This site on an acyl carrier protein from Micromonosporaceae poses a mixed chemical problem: small hydrophobic surfaces lie among acidic and basic side chains, along a helix and the loop that follows it. A binder has to cover the nonpolar parts without leaving buried polar groups unpaired.

Target sequence: MSGQADRRAGTDIMARIHAVFDQRRPVGLDTNFFEAGLSSATLAEILTDLGQLGLTCTLIDLYRYPTVRQLTAATRPDSTPATSSPLPWLASG

Starting nanobody (VHH): DVQLQASGGGSVQAGGSLRLSCVASQNILDFFVMGWYRQVPGSQRERVALIGERTIVYAGSVEGRFTISRDNAKNSIYLQMNNLKPEDSAVYYCRALDDNDYWGQGTQVTVSS

The predicted pose of the binder on its target:
Amino acid sequence: MSGQADRRAGTDIMARIHAVFDQRRPVGLDTNFFEAGLSSATLAEILTDLGQLGLTCTLIDLYRYPTVRQLTAATRPDSTPATSSPLPWLASG
Amino acid sequence: DVQLQASGGGSVQAGGSLRLSCVASQNILDFFVMGWYRQVPGSQRERVALIGERTIVYAGSVEGRFTISRDNAKNSIYLQMNNLKPEDSAVYYCRALDDNDYWGQGTQVTVSS
């Protein structure tokens, strides 16, 4: 039952991250950023926008987590894979 | 399969109002987000408004004039468009997103000066 609360919080954060990418080009939750026609210049602008949400990440992080769903999962301190460090997440909340 | 039926478009003078409706063939609470997008010939579809569980966003050009809302009992979302301008003329598309991406057929909005 504890997973439902985490899923709901993750869904809200996921909607915020999705909106940043979707502003440039309609994308789904599992759309690969590098196959969606988003240029490197556009991805750099997206990284700036994600920073304004409080998510500091690099282009390498987008390559590692190339979908809204994967990137969102990587922002949770408790849900990162054992083989990688969690992304810093101090977004506006 | 999910069907989205958009309606409420039409012609109106600048300064006027229209209300778009989009009815989904399934419970709209099952979607991650729904929204309104618009397209003029020769351009990409642009996001006008998006509504999720706790998230609402608007394009800057429509903020303060357009309002997205949801009626779960009618499986519908709406776009109230006030103070319409000629640059709001476009085909407006309803979208719903879960693991899949669903688009309606569009409804034409034409605003005369």

All structures and binding effects here are model predictions, not experimental findings. Numbering is sequential along each chain and follows no antibody scheme. Mutations are always in the binder, and each mutant is built on the working design, the best one so far.

At the start, binder F32 in CDR1 lies against the target helix, while R95, L97 and D99 make the CDR3 contacts. Framework residues Y37, R47 and W103 together meet target A19, D22, Q23 and P26.

## Mutant 1

E53->Q/R95->W/L97->H/D98->L mainly alters CDR3. R95 forms a salt bridge with target D22 and a hydrogen bond to the target V27 backbone, and L97 rests on target H18 and G28. E53 and D98 graze target T11 and L29, respectively.

According to the prediction, this mutant binds far worse than the working design. No reliable pose emerges. Tryptophan cannot replace arginine's charge, which is one plausible cause.

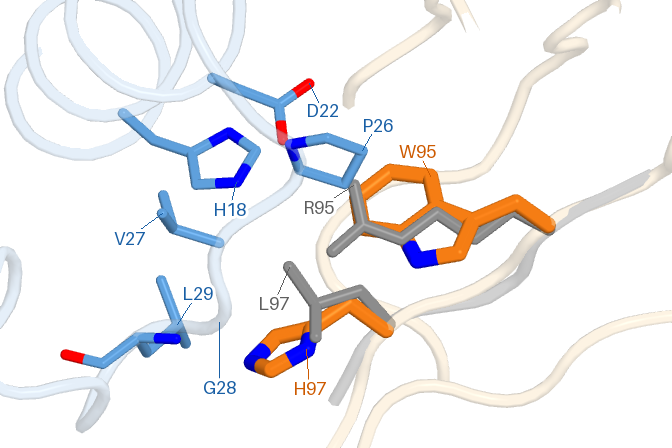
L97->H/R95->W overlaid on the working design's pose, with old side chains gray, new ones orange, and target residues, including H18, D22 and V27, blue. The close-ups each come from a single predicted structure, whose polar contacts are dashed; the description keeps to bonds found in a majority of the models.

## Mutant 2

F32->Y/L50->G/R95->G/L97->I changes R95 and L97 along with F32, which covers target T11, M14, A15, H18 and L29, and L50, which brushes target H18.

Predicted binding is greatly weakened, and the model cannot place the binder with confidence. Glycine at 95 offers target D22 no side chain, though the other mutations may contribute.

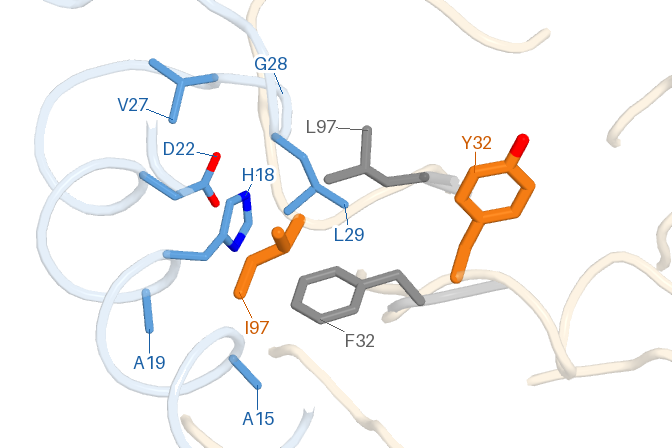
F32->Y/L97->I overlaid on the working design's pose near target A15, H18 and L29.

## Mutant 3

V33->L/R95->F/L97->Q combines a CDR1 residue that skims target H18 with the CDR3 pair facing target H18, D22, V27 and G28.

With these mutations, modelled association seems to deteriorate sharply. The pose is uncertain, but a nonpolar ring beside an acid and an amide replacing a packing leucine both look poorly matched.

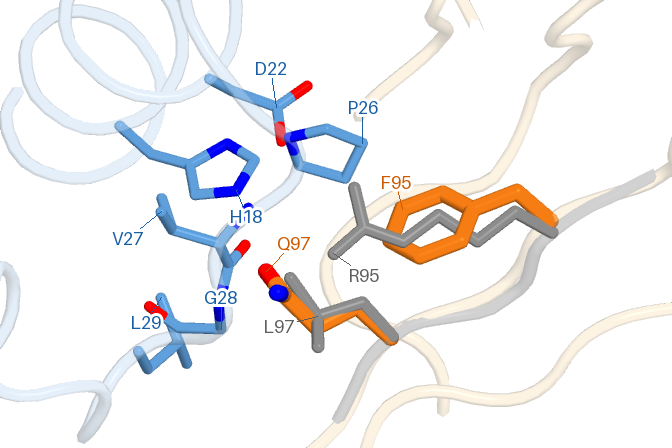
L97->Q/R95->F overlaid on the working design's pose near target H18, D22 and G28.

## Mutant 4

F32->L/V33->S/L50->A/T55->I shrinks the ring on the target helix and two side chains at the edge of target H18. T55, in CDR2, only just reaches target D12, A15 and R16.

The prediction has this mutant binding better, and it becomes the working design. L32 keeps the ring's contacts except target H18, while S33 and A50 make no steady contact. I55 settles against target A15 and R16. Isoleucine plausibly suits the alanine methyl and the arginine's aliphatic stem, although its effect is not isolated.

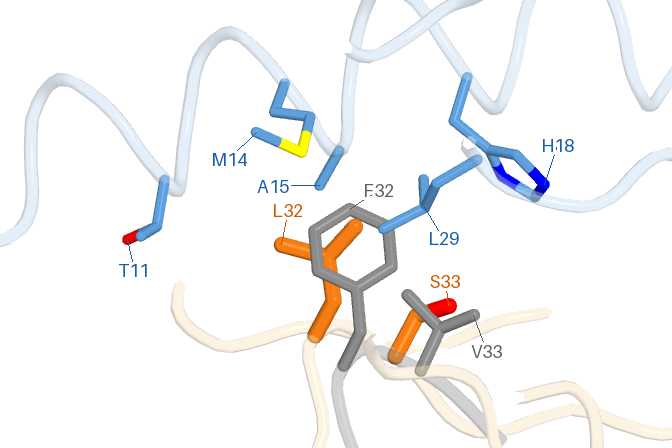
F32->L/V33->S beside target T11, M14, A15, H18 and L29.

## Mutant 5

In L32->F/R95->F/D98->Q/D99->F, the outgoing L32 covers target T11, M14, A15 and L29, and D98 grazes that same leucine. R95 and D99 form salt bridges with target D22 and R69, respectively.

Computed binding is much weaker than the working design's, with no dependable pose. Removing both CDR3 salt bridges is a likely reason.

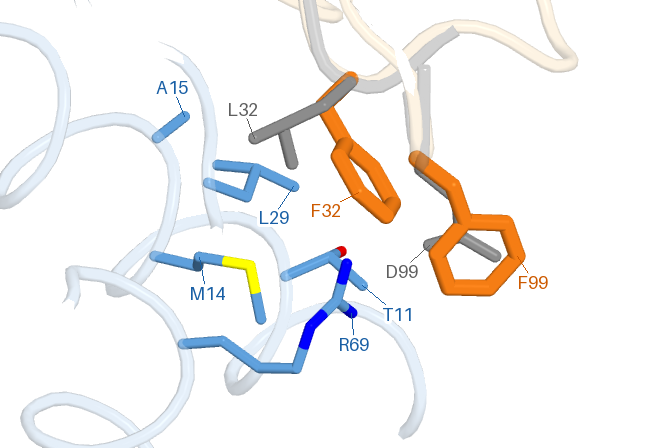
L32->F/D99->F overlaid on the working design's pose near target M14, L29 and R69.

## Mutant 6

V57->P/R95->K/D98->K replaces the arginine at target D22 and two residues that lightly touch target A19 and L29.

Association seems to deteriorate severely in the model, and the pose is unreliable. Lysine keeps the charge but may be unable to span target D22 and the V27 backbone as a guanidinium group does. The proline or the charge reversal could also matter.

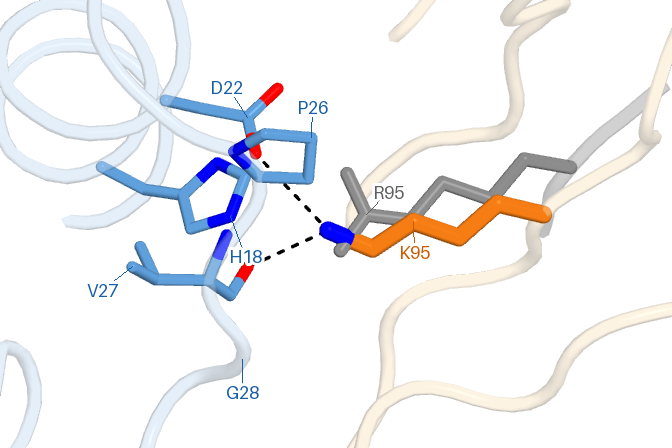
R95->K beside target D22, P26 and V27.

## Mutant 7

E53->D/R54->M/R95->S/L97->I alters CDR2 and CDR3. In the working design, E53 pairs with target R8, while R54 pairs with target D12 and has a backbone hydrogen bond with target R16. R95 holds target D22, and L97 lies on target H18 and L29.

This mutant is predicted to bind far worse. Its contacts cannot be assigned, but leaving two target acids without these cationic partners is probably costly.

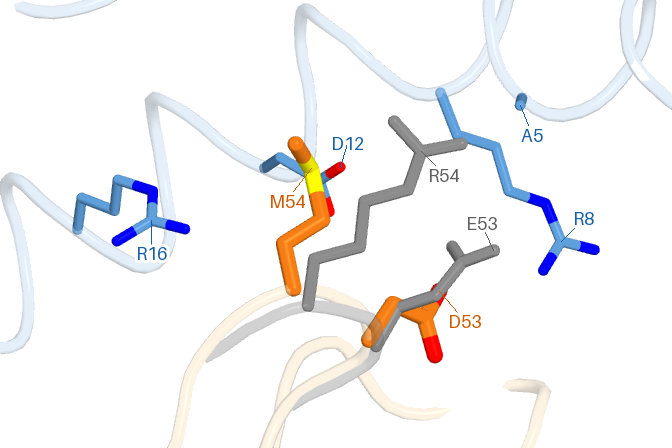
R54->M/E53->D overlaid on the working design's pose near target R8, D12 and R16.

## Mutant 8

V57->L/R95->K/L97->I/D99->L changes a marginal contact with target A19, the packing against target H18 and L29, and the salt bridges to target D22 and R69.

The predicted result is greatly weakened binding, with no trustworthy pose. Lysine may again be an inadequate substitute, and leucine cannot pair with target R69.

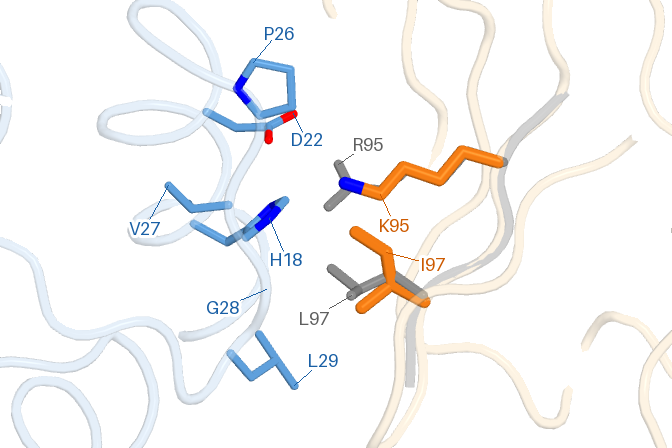
R95->K/L97->I overlaid on the working design's pose near target H18, D22 and L29.

## Mutant 9

L32->F/S33->T/R54->N replaces the leucine on target T11, M14, A15 and L29, a serine with no steady partner, and the arginine paired with target D12.

With these mutations, predicted association seems to improve, and all three are carried forward. F32 gains target H18 and gives up T11, while T33 has no steady contact. N54 packs and hydrogen-bonds with target D12. The salt bridge there is gone, as is the one from binder E53 to target R8. Aromatic packing against the histidine may outweigh those losses, but no single mutation can be credited.

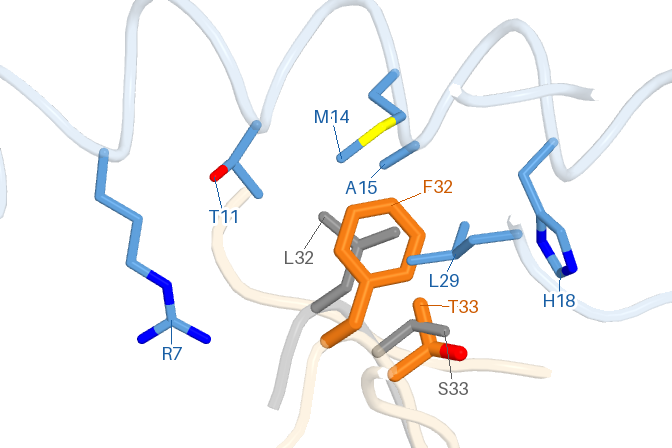
L32->F/S33->T beside target M14, A15, H18 and L29.

## Mutant 10

F32->W/L97->M/D98->L enlarges the ring on target M14, A15, H18 and L29. L97 sits against target H18, G28 and L29, the last of which D98 brushes.

According to the prediction, this mutant binds far worse than the new working design. No convincing pose appears even with R95 retained, suggesting that shape around target H18 and L29 also matters.

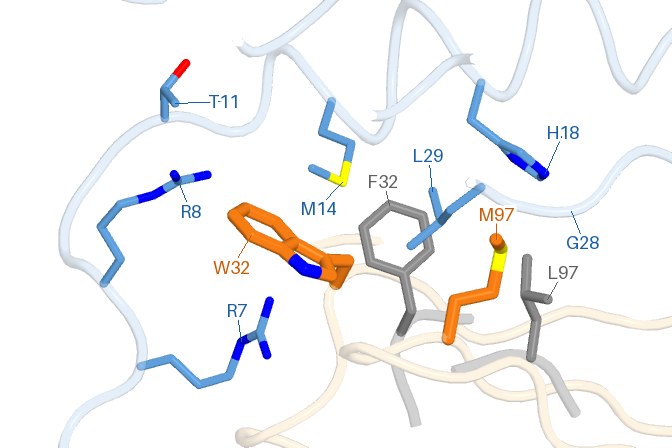
F32->W/L97->M beside target M14, H18, G28 and L29.

## Mutant 11

L29->K/F32->Y/N54->F changes the binder's own L29, which has no steady contact, the ring on the target helix, and the asparagine bonded to target D12.

Predicted binding is much weakened. K29 stays unengaged, Y32 keeps only target M14 and L29, and binder L97 loses target G28. F54 lies against target R8 and D12 without the hydrogen bond. That lost bond, or displacement of the ring by tyrosine's hydroxyl, could explain the drop.

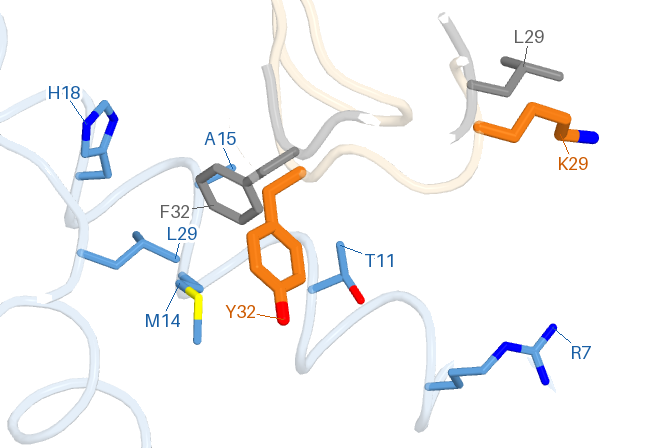
F32->Y/L29->K with target M14, A15, H18 and L29.

## Mutant 12

L29->K/F32->Y/R95->I/D99->N repeats those CDR1 mutations and replaces the partners of target D22 and R69.

Modelled association seems to deteriorate steeply, leaving no credible pose. Neutralizing both CDR3 salt bridges probably adds to any cost of tyrosine.

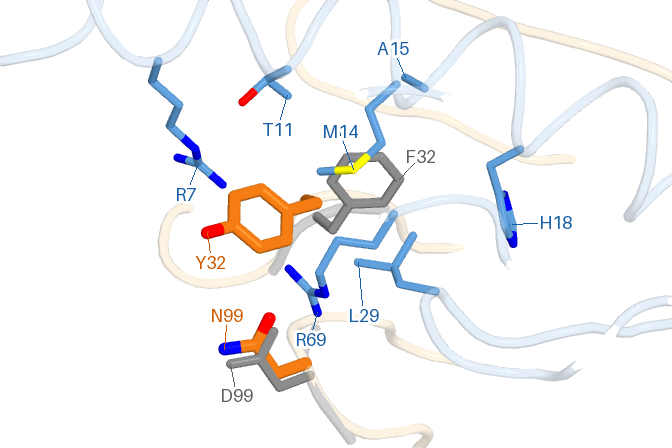
F32->Y/D99->N overlaid on the working design's pose near target M14, H18 and R69.

## Mutant 13

In F31->W/I55->W/V57->E, the original F31 has no steady contact, I55 rests on target A15 and R16, and V57 skims target A19.

This mutant is expected to bind far worse. W31 remains unengaged, and W55 keeps only target A15. E57 hydrogen-bonds to target Q23, but binder R47 loses both its packing there and its bond to the target A19 backbone. The new bond apparently does not repay the disturbed fit.

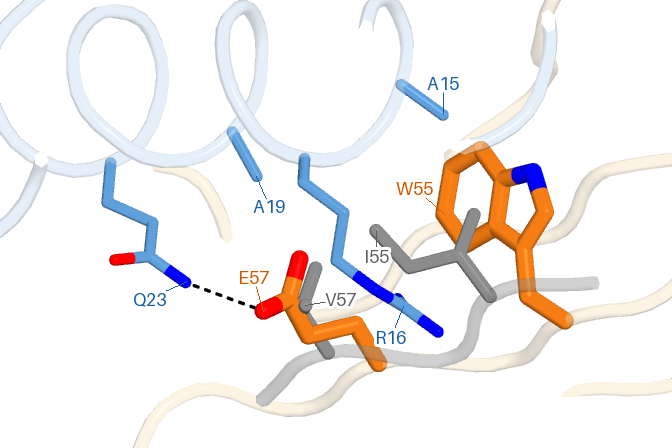
I55->W/V57->E beside target A15, R16, A19 and Q23.

## Mutant 14

L29->V/F32->I/I55->M/L97->E changes the unengaged binder L29 and the hydrophobic residues covering target M14, A15, R16, H18, G28 and L29.

Computed binding is greatly weakened, and the binder's placement is uncertain. Putting a carboxylate where L97 packs is a plausible cause.

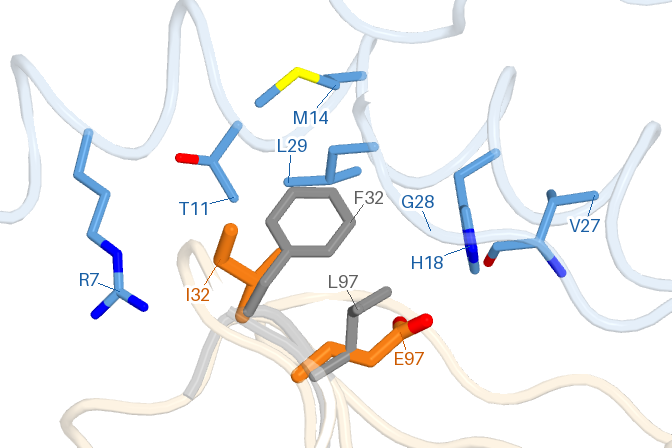
L97->E/F32->I overlaid on the working design's pose near target M14, H18, G28 and L29.

## Mutant 15

L29->T/D30->N/F31->L/N54->H alters three CDR1 residues without steady contacts and the asparagine on target D12.

Predicted association seems to hold at about the same level, and the working design is kept. The CDR1 replacements stay unengaged, while H54 packs and hydrogen-bonds with target R8 instead. One polar contact appears to substitute for another.

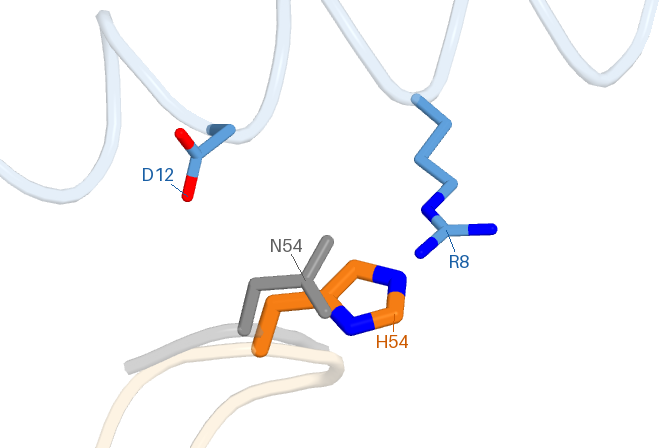
N54->H beside target R8 and D12.

## Mutant 16

L29->M/E53->Q/R95->K changes two residues that have no steady contact in the working design, plus the arginine linking target D22 and V27.

The prediction has this mutant binding far worse, without a reliable pose. Because only R95 contacts the target, this is the clearest sign that positive charge alone is insufficient there.

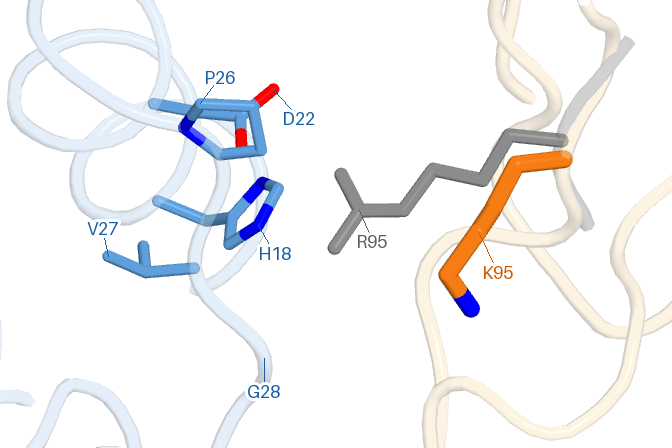
R95->K overlaid on the working design's pose near target D22 and V27.

## Mutant 17

E53->H/I55->F/R95->Y puts rings in place of the unengaged E53, the isoleucine on target A15 and R16, and the arginine at target D22.

Predicted binding is severely weakened, and no pose is well supported. Losing the arginine is the likeliest cause, with bulk at 55 a possible addition.

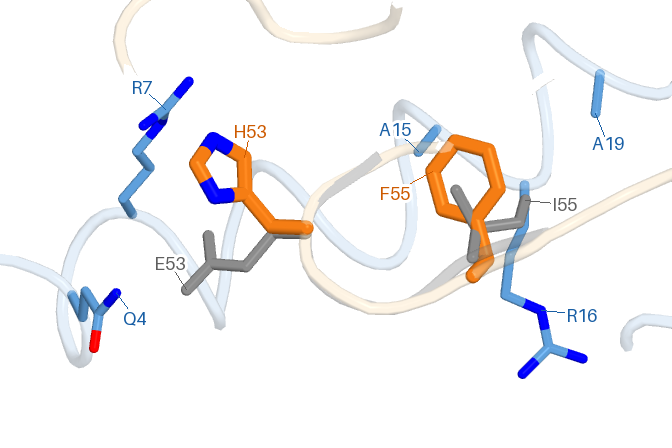
I55->F/E53->H overlaid on the working design's pose near target A15, R16 and A19.

## What the target wants

The best design is mutant 9, predicted to bind far better than the start. It carries V33->T/L50->A/R54->N/T55->I, with position 32 back at phenylalanine, and its modelled interface is confident.

Final sequence: DVQLQASGGGSVQAGGSLRLSCVASQNILDFFTMGWYRQVPGSQRERVAAIGENIIVYAGSVEGRFTISRDNAKNSIYLQMNNLKPEDSAVYYCRALDDNDYWGQGTQVTVSS

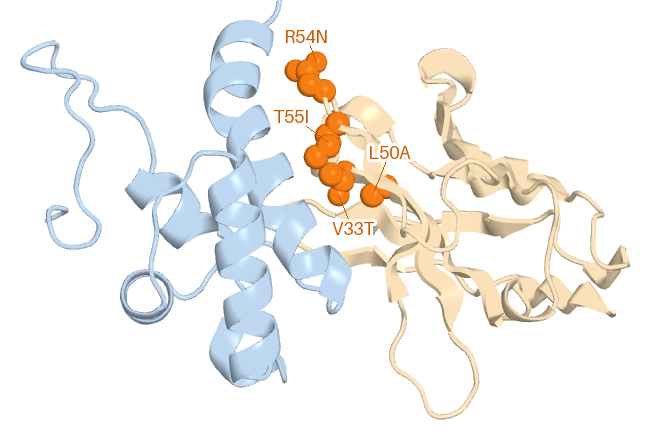
The final complex, with the target pale blue, the binder pale orange, and side chains that differ from the start as orange spheres.

The predictions favor arginine at binder position 95, linking target D22 to the V27 backbone. Every mutant replacing it, even with lysine, loses a reliable pose, although none changes it alone. Binder Y37 and R47 also engage target D22, and W103 rests on target P26, but these framework positions are untested.

Around that polar center, the predictions favor closely fitting hydrophobic side chains: phenylalanine at 32, where leucine is also workable, isoleucine at 55 and leucine at 97. They favor a hydrogen-bonding residue such as asparagine or histidine at 54. Aspartate at 99 complements target R69, though its value is never separated from that of R95. Binder positions 29 to 31 appear to tolerate some change.

The choices to avoid, all inferred from combined mutations, are replacing R95 or L97, enlarging F32 to tyrosine or tryptophan, and putting bulky rings at 55.